# Mutating a minibinder against a Sel1 repeat-containing protein

The target was a Sel1 repeat-containing protein from Lachnospiraceae.

Target sequence: MGYYKPCDELDRCRALGKYWENEDFEKWTSEYLKIAKETGYPLAECQVGYAYLEGIGVEKDLEQGLYWTTKAAEDGDRDGQYNLACCYEQGTGTAIDMEKARFWFEKAALQNHDLAIEKMKRM

Starting binder sequence: MSIKEFKKLMRRIIINGWRQGVSKDSIYRFITDHLLPLMRALGFSEDEVEEIEREARKQLGLYER

Computed backbone of the complex, before any changes:
């Protein structure tokens, strides 16, 4: 009983774990980017956003990171919503904006995102 | 176990959970509730525990606390 609905895009994302295990982060990120650009799959958009925010397999780029994280959040990915809220909370790639942070934490929490629920308890 | 071996175990927990459809945030919660306390019980420093926690967040794509 999994949270993620079966689909071809999920299968493609799951297949990329071998690159992470082998520490081939350039391939890991480039393959996620292909999935995100080709399909708009929100999970892949979220992973690409995070990769740019942290410089995983690509040069760190907060503008690209915020762009992809925002796309993921708007496309309904609860991890993307959680990550976007954190960007506003901490001023990552954007000015600190606690009202937007709360909005996106609430969106993620409504989808039962465990970390977002914890954040809401502290707000 | 060494820090390197804990990284491998953490990565296996993530991959197995993901293959079984467990959400990333639930996998992260399992790591923080079980793996990290185990490391503390075995005498690892907080710096070593934080390294594993940070690596888990990177693999899961969950933003830094």
């Amino acid at each position: 009983m999994g949270y993620y609905k079966p689909c071809d895009e999920l299968d493609r994302c799951r297949a990329l774990g071998k690159y992470w295990e082998n520490e081939d982060f350039e391939k890991w990120t480039s393959e996620y980017l292909k999935i995100a650009k080709e399909t708009g799959y929100p999970l892949a958009e979220c992973q690409v956003g995070y990769a740019y925010l942290e410089g995983i397999g690509v040069e760190k780029d907060l503008e690209q990171g915020l762009y992809w994280t925002t796309k993921a959040a708007e496309d309904g990915d609860r991890d993307g919503q959680y990550n976007l809220a954190c960007c506003y909370e901490q001023g990552t790639g954007t000015a600190i904006d606690m009202e937007k942070a709360r909005f996106w934490f609430e969106k993620a929490a409504l989808q039962n995102h465990d970390l977002a629920i914890e954040k809401m308890k502290r707000m | 176990m060494s820090i390197k071996e804990f990284k491998k175990l953490m990565r296996r927990i993530i991959i197995n959970g993901w293959r079984q459809g467990v959400s990333k945030d639930s996998i992260y919660r399992f790591i923080t509730d079980h793996l990290l306390p185990l490391m503390r019980a075995l005498g690892f420093s907080e710096d070593e525990v934080e390294e594993i926690e940070r690596e888990a967040r990177k693999q899961l794509g969950l933003y830094e606390r």

All structures and changes in binding described here came from prediction, not experiment.

## Round 1

The starting binder received glutamate in place of Asp25 and phenylalanine in place of Leu62, a pair expected to hurt binding. Asp25, in the second helix, had formed a salt bridge with target Arg78 and a hydrogen bond to the backbone of target Asp114. Leu62, in the tail, had rested against target Asp79. Either larger side chain may have fitted poorly, but the variant could not be placed reliably on the target.

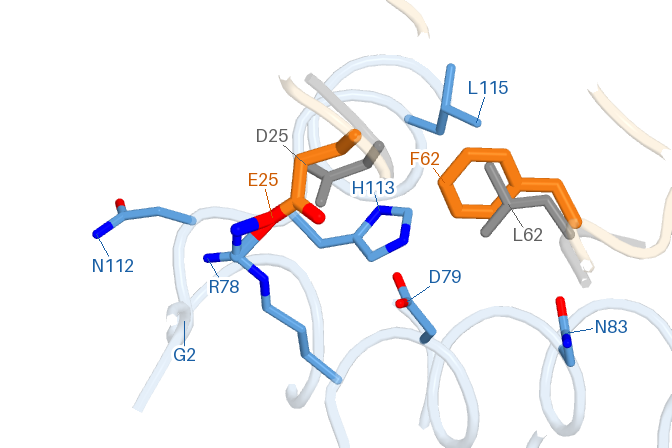
Glutamate in place of Asp25 and phenylalanine in place of Leu62 near target Arg78 and Asp79, with old side chains gray, new ones orange and target residues blue. The close-ups each come from a single predicted structure, whose polar contacts are dashed; a bond that most other predictions lack is treated as absent in the text.

## Round 2

Lysine in place of Arg19 and arginine in place of Lys24 were expected to make little difference. Lys19, in the first helix, gained a backbone hydrogen bond to target Arg14. Arg24 formed salt bridges with the target's Asp77 and Asp79 but left its Leu43. The new bonds brought no clear advantage, so the parent sequence, the best design so far, stayed unchanged.

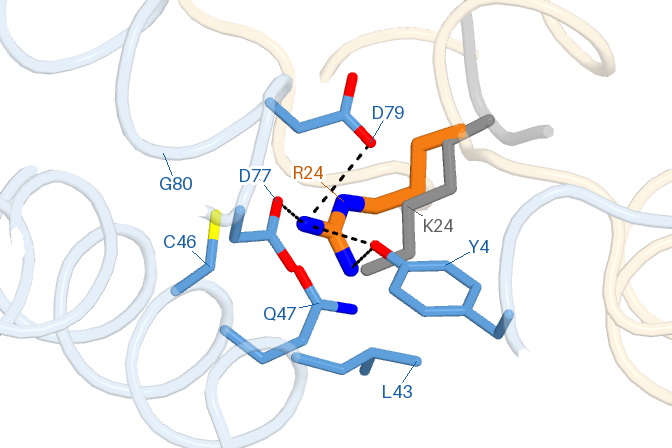
Arginine in place of Lys24, with target Leu43, Gln47, Asp77 and Asp79.

## Round 3

Tryptophan in place of Arg19, aspartate in place of Gln20 and methionine in place of Leu62 were together expected to hurt. Arg19 and Gln20 had only grazed target Arg14, while Leu62 had lain against target Asp79. No dependable complex emerged to show which mutation was responsible.

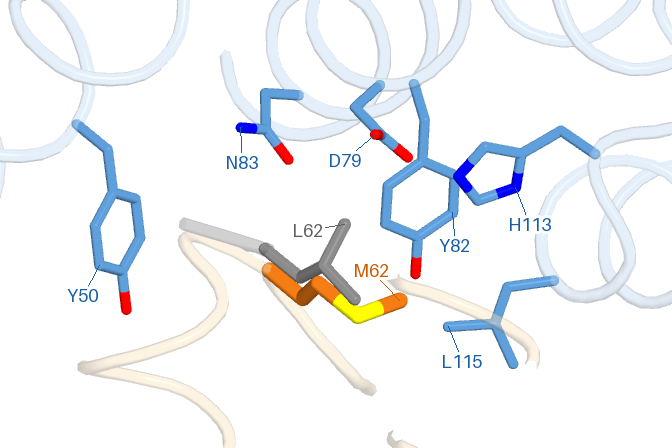
Methionine in place of Leu62, near target Tyr50, Asp79 and Asn83.

## Round 4

With leucine in place of Glu55, phenylalanine in place of Lys58 and glycine in place of Tyr63, binding was expected to suffer badly. Glu55 had made little contact, but Lys58, in the third helix, had covered the target's Trp20, Tyr50 and Ile56. Tyr63 had nestled among the target's Leu53, Asn83, Cys86, Gln90 and Thr92. Glycine plausibly left that pocket empty, though the variant's position was too uncertain to tell.

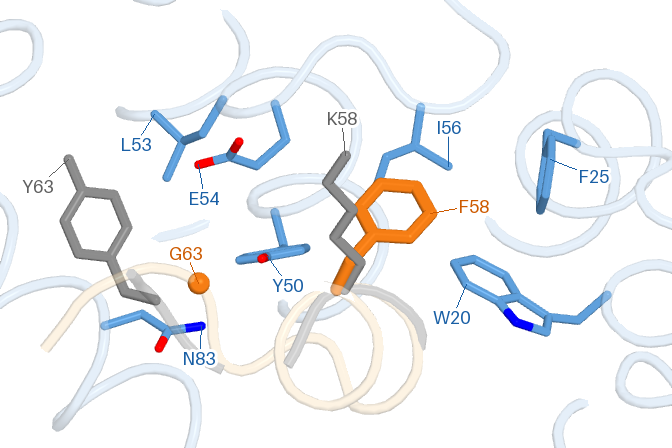
Glycine in place of Tyr63 and phenylalanine in place of Lys58, overlaid on the parent's pose near target Trp20, Tyr50 and Leu53.

## Round 5

Lysine in place of Ser26 and histidine in place of Lys58 were expected to help greatly. Lys26 turned a hydrogen bond with target Asp114 into a salt bridge, despite lying near the positive target Arg78. His58 kept the packing on the target's Trp20, Tyr50 and Ile56, reached its Glu54 and hydrogen-bonded to Tyr50. A ring with polar nitrogens may suit this aromatic patch, although the charge pairing could equally explain the gain. Both mutations entered the parent sequence.

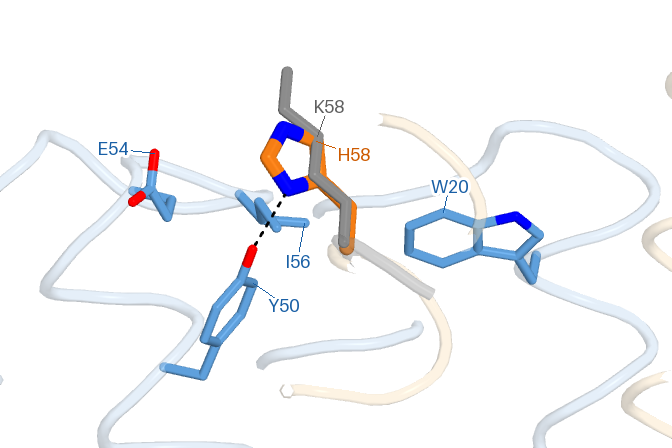
Histidine in place of Lys58, with target Trp20, Tyr50, Glu54 and Ile56.

## Round 6

Arginine in place of Trp18, aspartate in place of Gly21 and lysine in place of Arg29 were expected to hurt severely. Arg18 retained a backbone hydrogen bond to target Arg14 but lost the tryptophan's packing, including that on target Tyr4 and Leu43. Lys29 drew back from target Asp114. In the loop after the first helix, Asp21 gained a salt bridge with target Arg14, yet may have strained a turn suited to glycine. No single cause could be isolated.

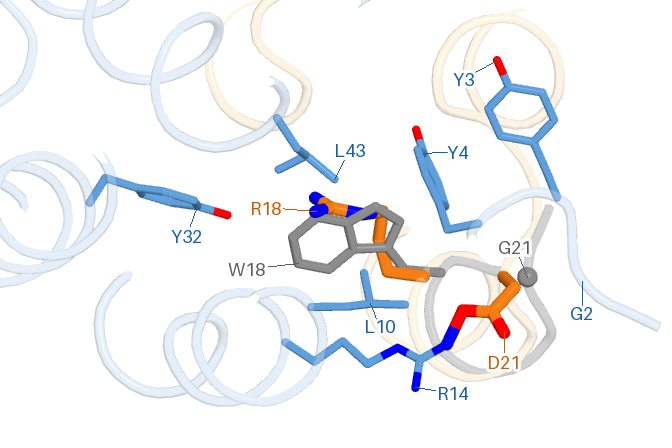
Arginine in place of Trp18 and aspartate in place of Gly21, with target Tyr3, Tyr4, Arg14 and Leu43.

## Round 7

Threonine in place of Arg29, together with proline in place of Tyr63, was expected to do major harm. Arg29 had leaned on target Asp114, and Tyr63 had made backbone hydrogen bonds to target Tyr82 and Asn83. Proline has no backbone hydrogen to donate and a short reach, so it may have undone this anchor. No trustworthy pose was available to check.

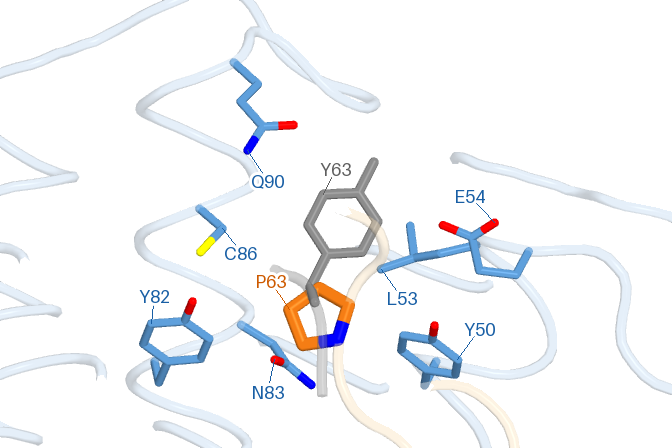
Proline in place of Tyr63, overlaid on the parent's pose near target Tyr82, Asn83 and Cys86.

## Round 8

Putting glutamate in place of both Asp25 and Leu62 was expected to hurt a great deal. Both residues had been close to target Asp79, and Asp25 had also paired with target Arg78. Added negative charge beside Asp79 could have been repelled, but the modelled complex was too doubtful to show this.

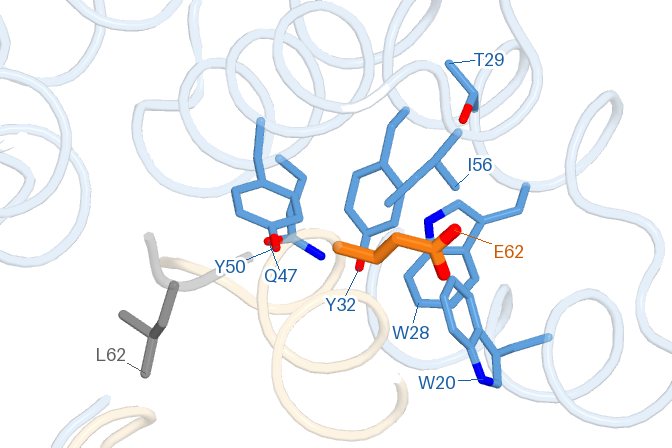
Glutamate in place of Leu62, overlaid on the parent's pose near target Trp20, Trp28, Gln47 and Tyr50.

## Round 9

Methionine in place of Val22 and aspartate in place of Arg65 were expected to hurt substantially. Val22 had only brushed target Tyr4, and the terminal Arg65 had bonded to target Lys119 through its backbone. These light contacts did not explain the result, and the variant lacked a credible pose.

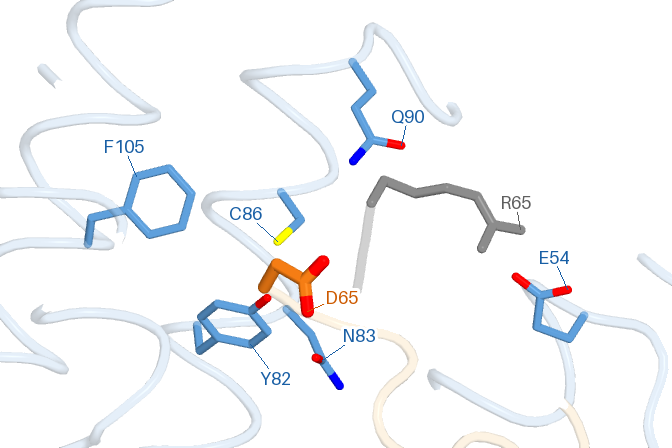
Aspartate in place of Arg65, overlaid on the parent's pose near target Tyr82, Cys86 and Gln90.

## Round 10

Methionine in place of both Gln59 and Tyr63 was expected to help. Met59 gave up a hydrogen bond to target Trp20 but still packed there and reached target Trp28. Met63 lost the hydrogen bond to target Thr92, kept its backbone bonds and added packing on target Leu53 and Cys87. Flexible, nonpolar side chains may have fitted these surfaces better, though their contributions could not be separated. Meanwhile, binder Trp18 shifted from target Tyr4 and Arg14 toward Trp28. Both methionines were carried forward.

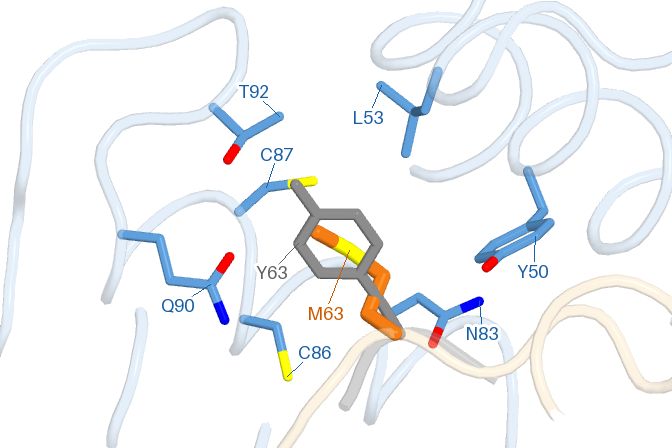
Methionine in place of Tyr63, with target Tyr50, Leu53, Cys86, Cys87 and Thr92.

## Round 11

Valine in place of Gly61 and asparagine in place of Glu64 were expected to hurt markedly. The original tail residues had made backbone hydrogen bonds to target Asn83 and Gln90, respectively. Branched valine cannot adopt many of glycine's conformations and may have distorted the tail, although the variant had no well-defined placement.

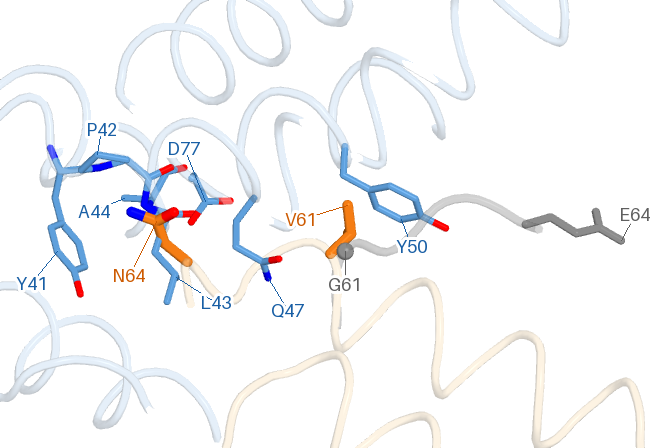
Valine in place of Gly61 and asparagine in place of Glu64, overlaid on the parent's pose near target Leu43, Gln47 and Tyr50.

## Round 12

Alanine in place of Arg19 and glutamate in place of Asp25 were expected to hurt. Position 19 remained marginal to the interface. Glu25 formed a salt bridge with target Arg78 but lost aspartate's hydrogen bond to the backbone of target Asp114, and binder Ser23 lost its bonds to target Gly2. Every variant with Glu25 had now fared worse, suggesting that the shorter acid fitted better, though the mutation never came alone.

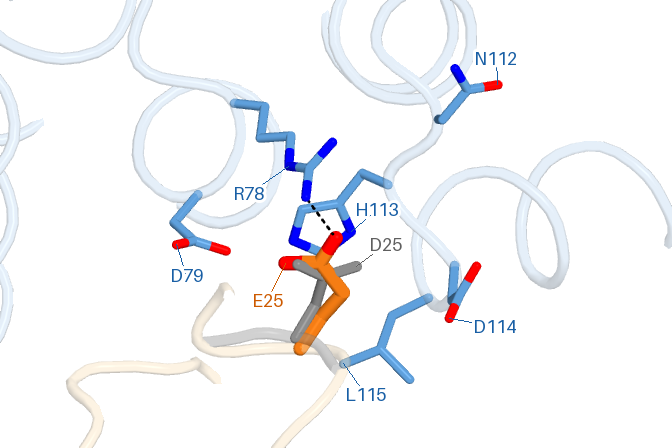
Glutamate in place of Asp25, with target Arg78, His113 and Asp114.

## Round 13

Glutamine in place of Trp18, lysine in place of Arg19 and lysine in place of Glu64 were expected to help as a group. Gln18 kept the backbone hydrogen bond to target Arg14 but lost the packing on target Trp28, so the large ring appeared dispensable. Lys19 still only skimmed Arg14, and Lys64 retained its backbone bond to target Gln90. These contacts offered no clear explanation, though reversing the charge at 64 may have suited an acidic target. All three joined the parent sequence.

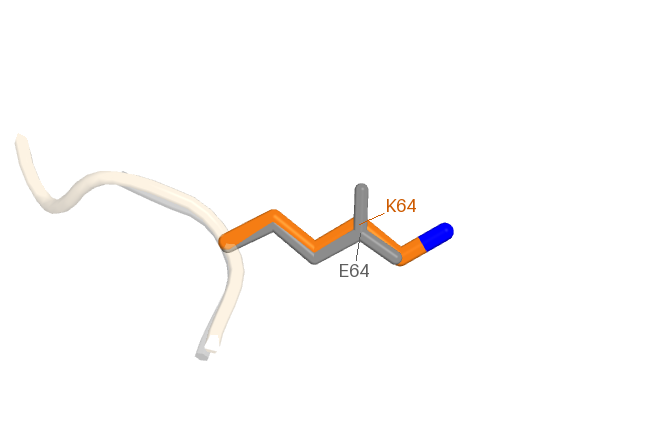
Lysine in place of Glu64, with no target residue close enough to be drawn.

## Round 14

Threonine in place of Ser23 and serine in place of Lys24 were expected to leave binding much as it was. Thr23 traded a hydrogen bond with target Arg78 for bonds to target Gly2 and wider packing. Ser24 hydrogen-bonded to target Asp79 but no longer reached target Leu43 or Gln47, and binder Asp25 lost its salt bridge. Gains and losses may have cancelled, and neither mutation was kept.

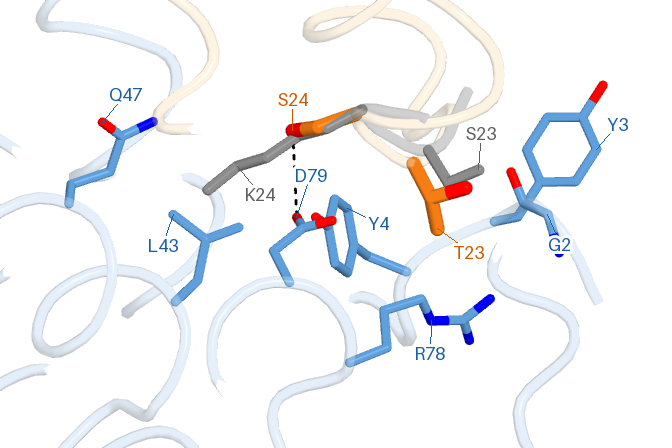
Threonine in place of Ser23 and serine in place of Lys24, with target Gly2, Tyr3, Arg78 and Asp79.

## Round 15

Tyrosine in place of both His58 and Lys64 was expected to hurt. Tyr58 covered the same target residues as histidine but lost the hydrogen bond to target Tyr50, suggesting that a ring alone was not enough. Tyr64 preserved the backbone bond to target Gln90 while removing a positive charge, which could also have mattered.

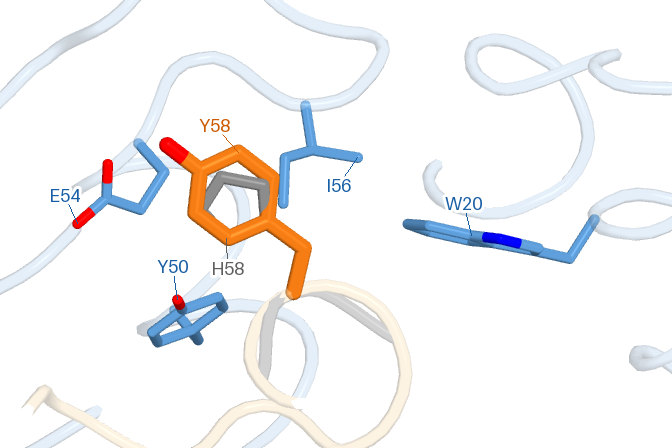
Tyrosine in place of His58, with target Trp20, Tyr50, Glu54 and Ile56.

## Round 16

Phenylalanine in place of Lys19, glutamate in place of Leu60 and tryptophan in place of Leu62 were expected to hurt considerably. Lys19 and Leu60 had scarcely met the target, whereas Leu62 had sat against target Asp79. As with every earlier replacement of Leu62, no convincing complex formed. This hinted at a need for leucine's shape, though other mutations always came along.

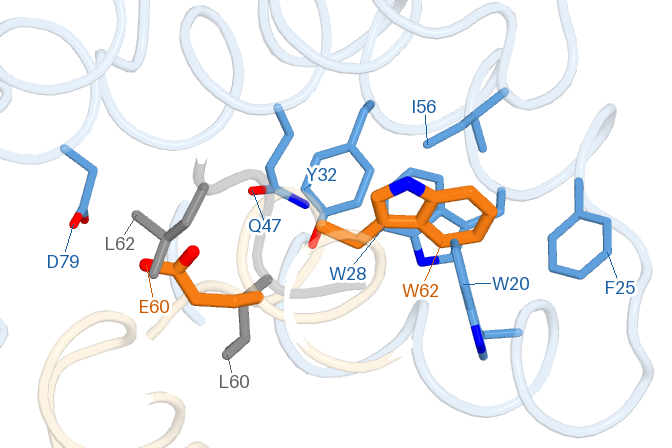
Tryptophan in place of Leu62 and glutamate in place of Leu60, overlaid on the parent's pose near target Trp20, Gln47 and Asp79.

## Round 17

Glutamate in place of Gly21 and glutamine in place of Arg57 were expected to cause a steep decline in binding. Position 57 hardly touched target Tyr50 before or after. Glu21 formed a salt bridge with target Arg14, but its backbone bond moved from target Tyr3 to Tyr4, and binder Gln18 lost its bond to Arg14. As in round 6, an acid here accompanied a large loss despite the new salt bridge, suggesting that the loop favored glycine.

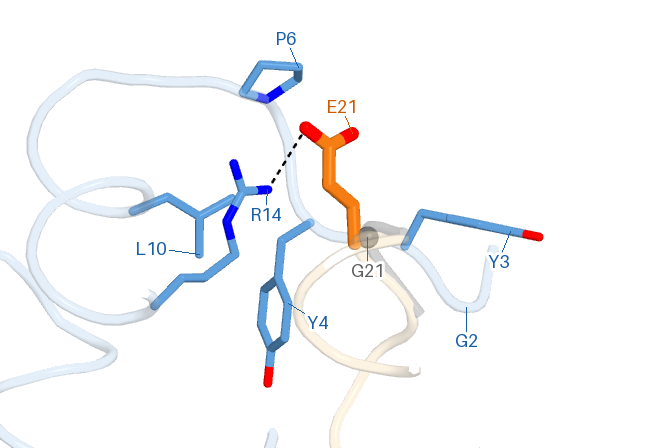
Glutamate in place of Gly21, with target Tyr3, Tyr4, Pro6 and Arg14.

## Round 18

Asparagine in place of Lys19 and glutamate in place of Asp33 were expected to have no real effect. Position 19 stayed at the fringe of target Arg14, and position 33, in the second helix, made no lasting target contact with either side chain. Their peripheral locations probably explained the tolerance, and the parent sequence was retained.

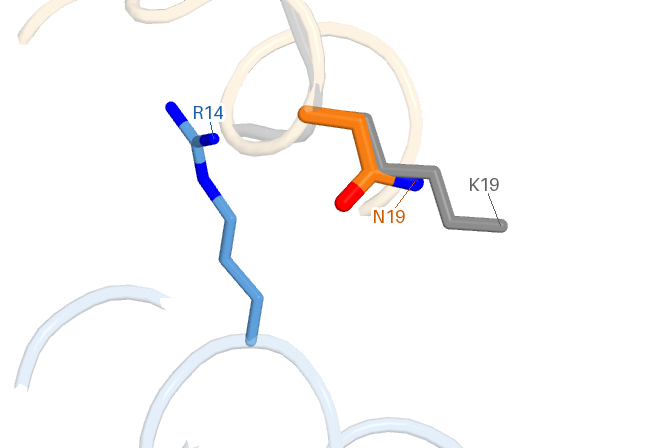
Asparagine in place of Lys19, beside target Arg14.

## Round 19

Threonine in place of Ser23 and aspartate in place of Glu55 were expected to be roughly neutral. Thr23 again exchanged the hydrogen bond to target Arg78 for packing, here on Arg78 and target Tyr4. Asp55 packed against and hydrogen-bonded to target Trp20, just as glutamate had. These similar side chains seemed interchangeable, and neither was adopted.

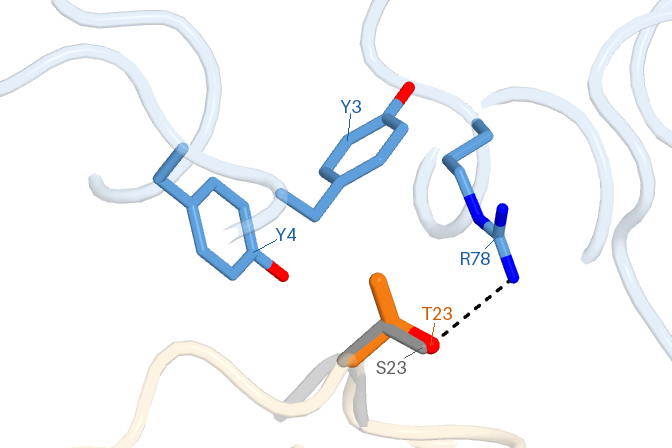
Threonine in place of Ser23, with target Tyr3, Tyr4 and Arg78.

## The best design and what the predictions favored

The best design came from round 13 and carried Gln18, Lys19, Lys26, His58, Met59, Met63 and Lys64. It had a confidently modelled interface and was expected to bind far better than the starting binder.

Final binder sequence: MSIKEFKKLMRRIIINGQKQGVSKDKIYRFITDHLLPLMRALGFSEDEVEEIEREARHMLGLMKR

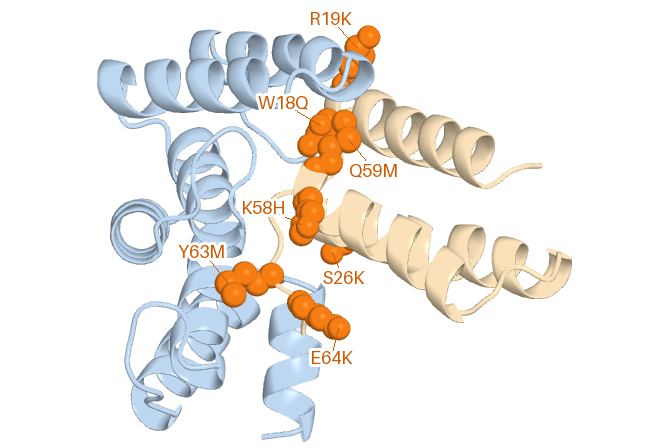
The whole final complex, with the target pale blue, the binder pale orange and side chains that differ from the start as orange spheres.

Because mutations came in groups, the preferences at single positions remained inferences. Against the target's aromatic Trp20 and Tyr50, the predictions favored a hydrogen-bonding ring at binder position 58, a flexible nonpolar residue at 59 and either acid at 55. In the tail, they favored methionine at 63 for the pocket around target Cys86 and Cys87, with Gly61, Leu62 and backbone bonds to target Tyr82, Asn83 and Gln90 preserved.

In the second helix, the favored arrangement was a short acid at binder position 25 facing target Arg78, and positive side chains at 26 and 29 facing target Asp114. Lysine or arginine served at 24, beside target Asp79. Throughout, binder Arg11, Ile15 and Tyr28 were left intact against target Glu23, Glu21 and Leu115, respectively, so alternatives went untested. Binder position 18 did not need a large ring, and 23 accepted serine or threonine.

The predictions argued against acids at binder position 21, glutamate at 25, tyrosine at 58, valine at 61, replacing Leu62, and glycine or proline at 63. They favored keeping the binder's loop glycines and backbone hydrogen bonds over adding a salt bridge at their expense.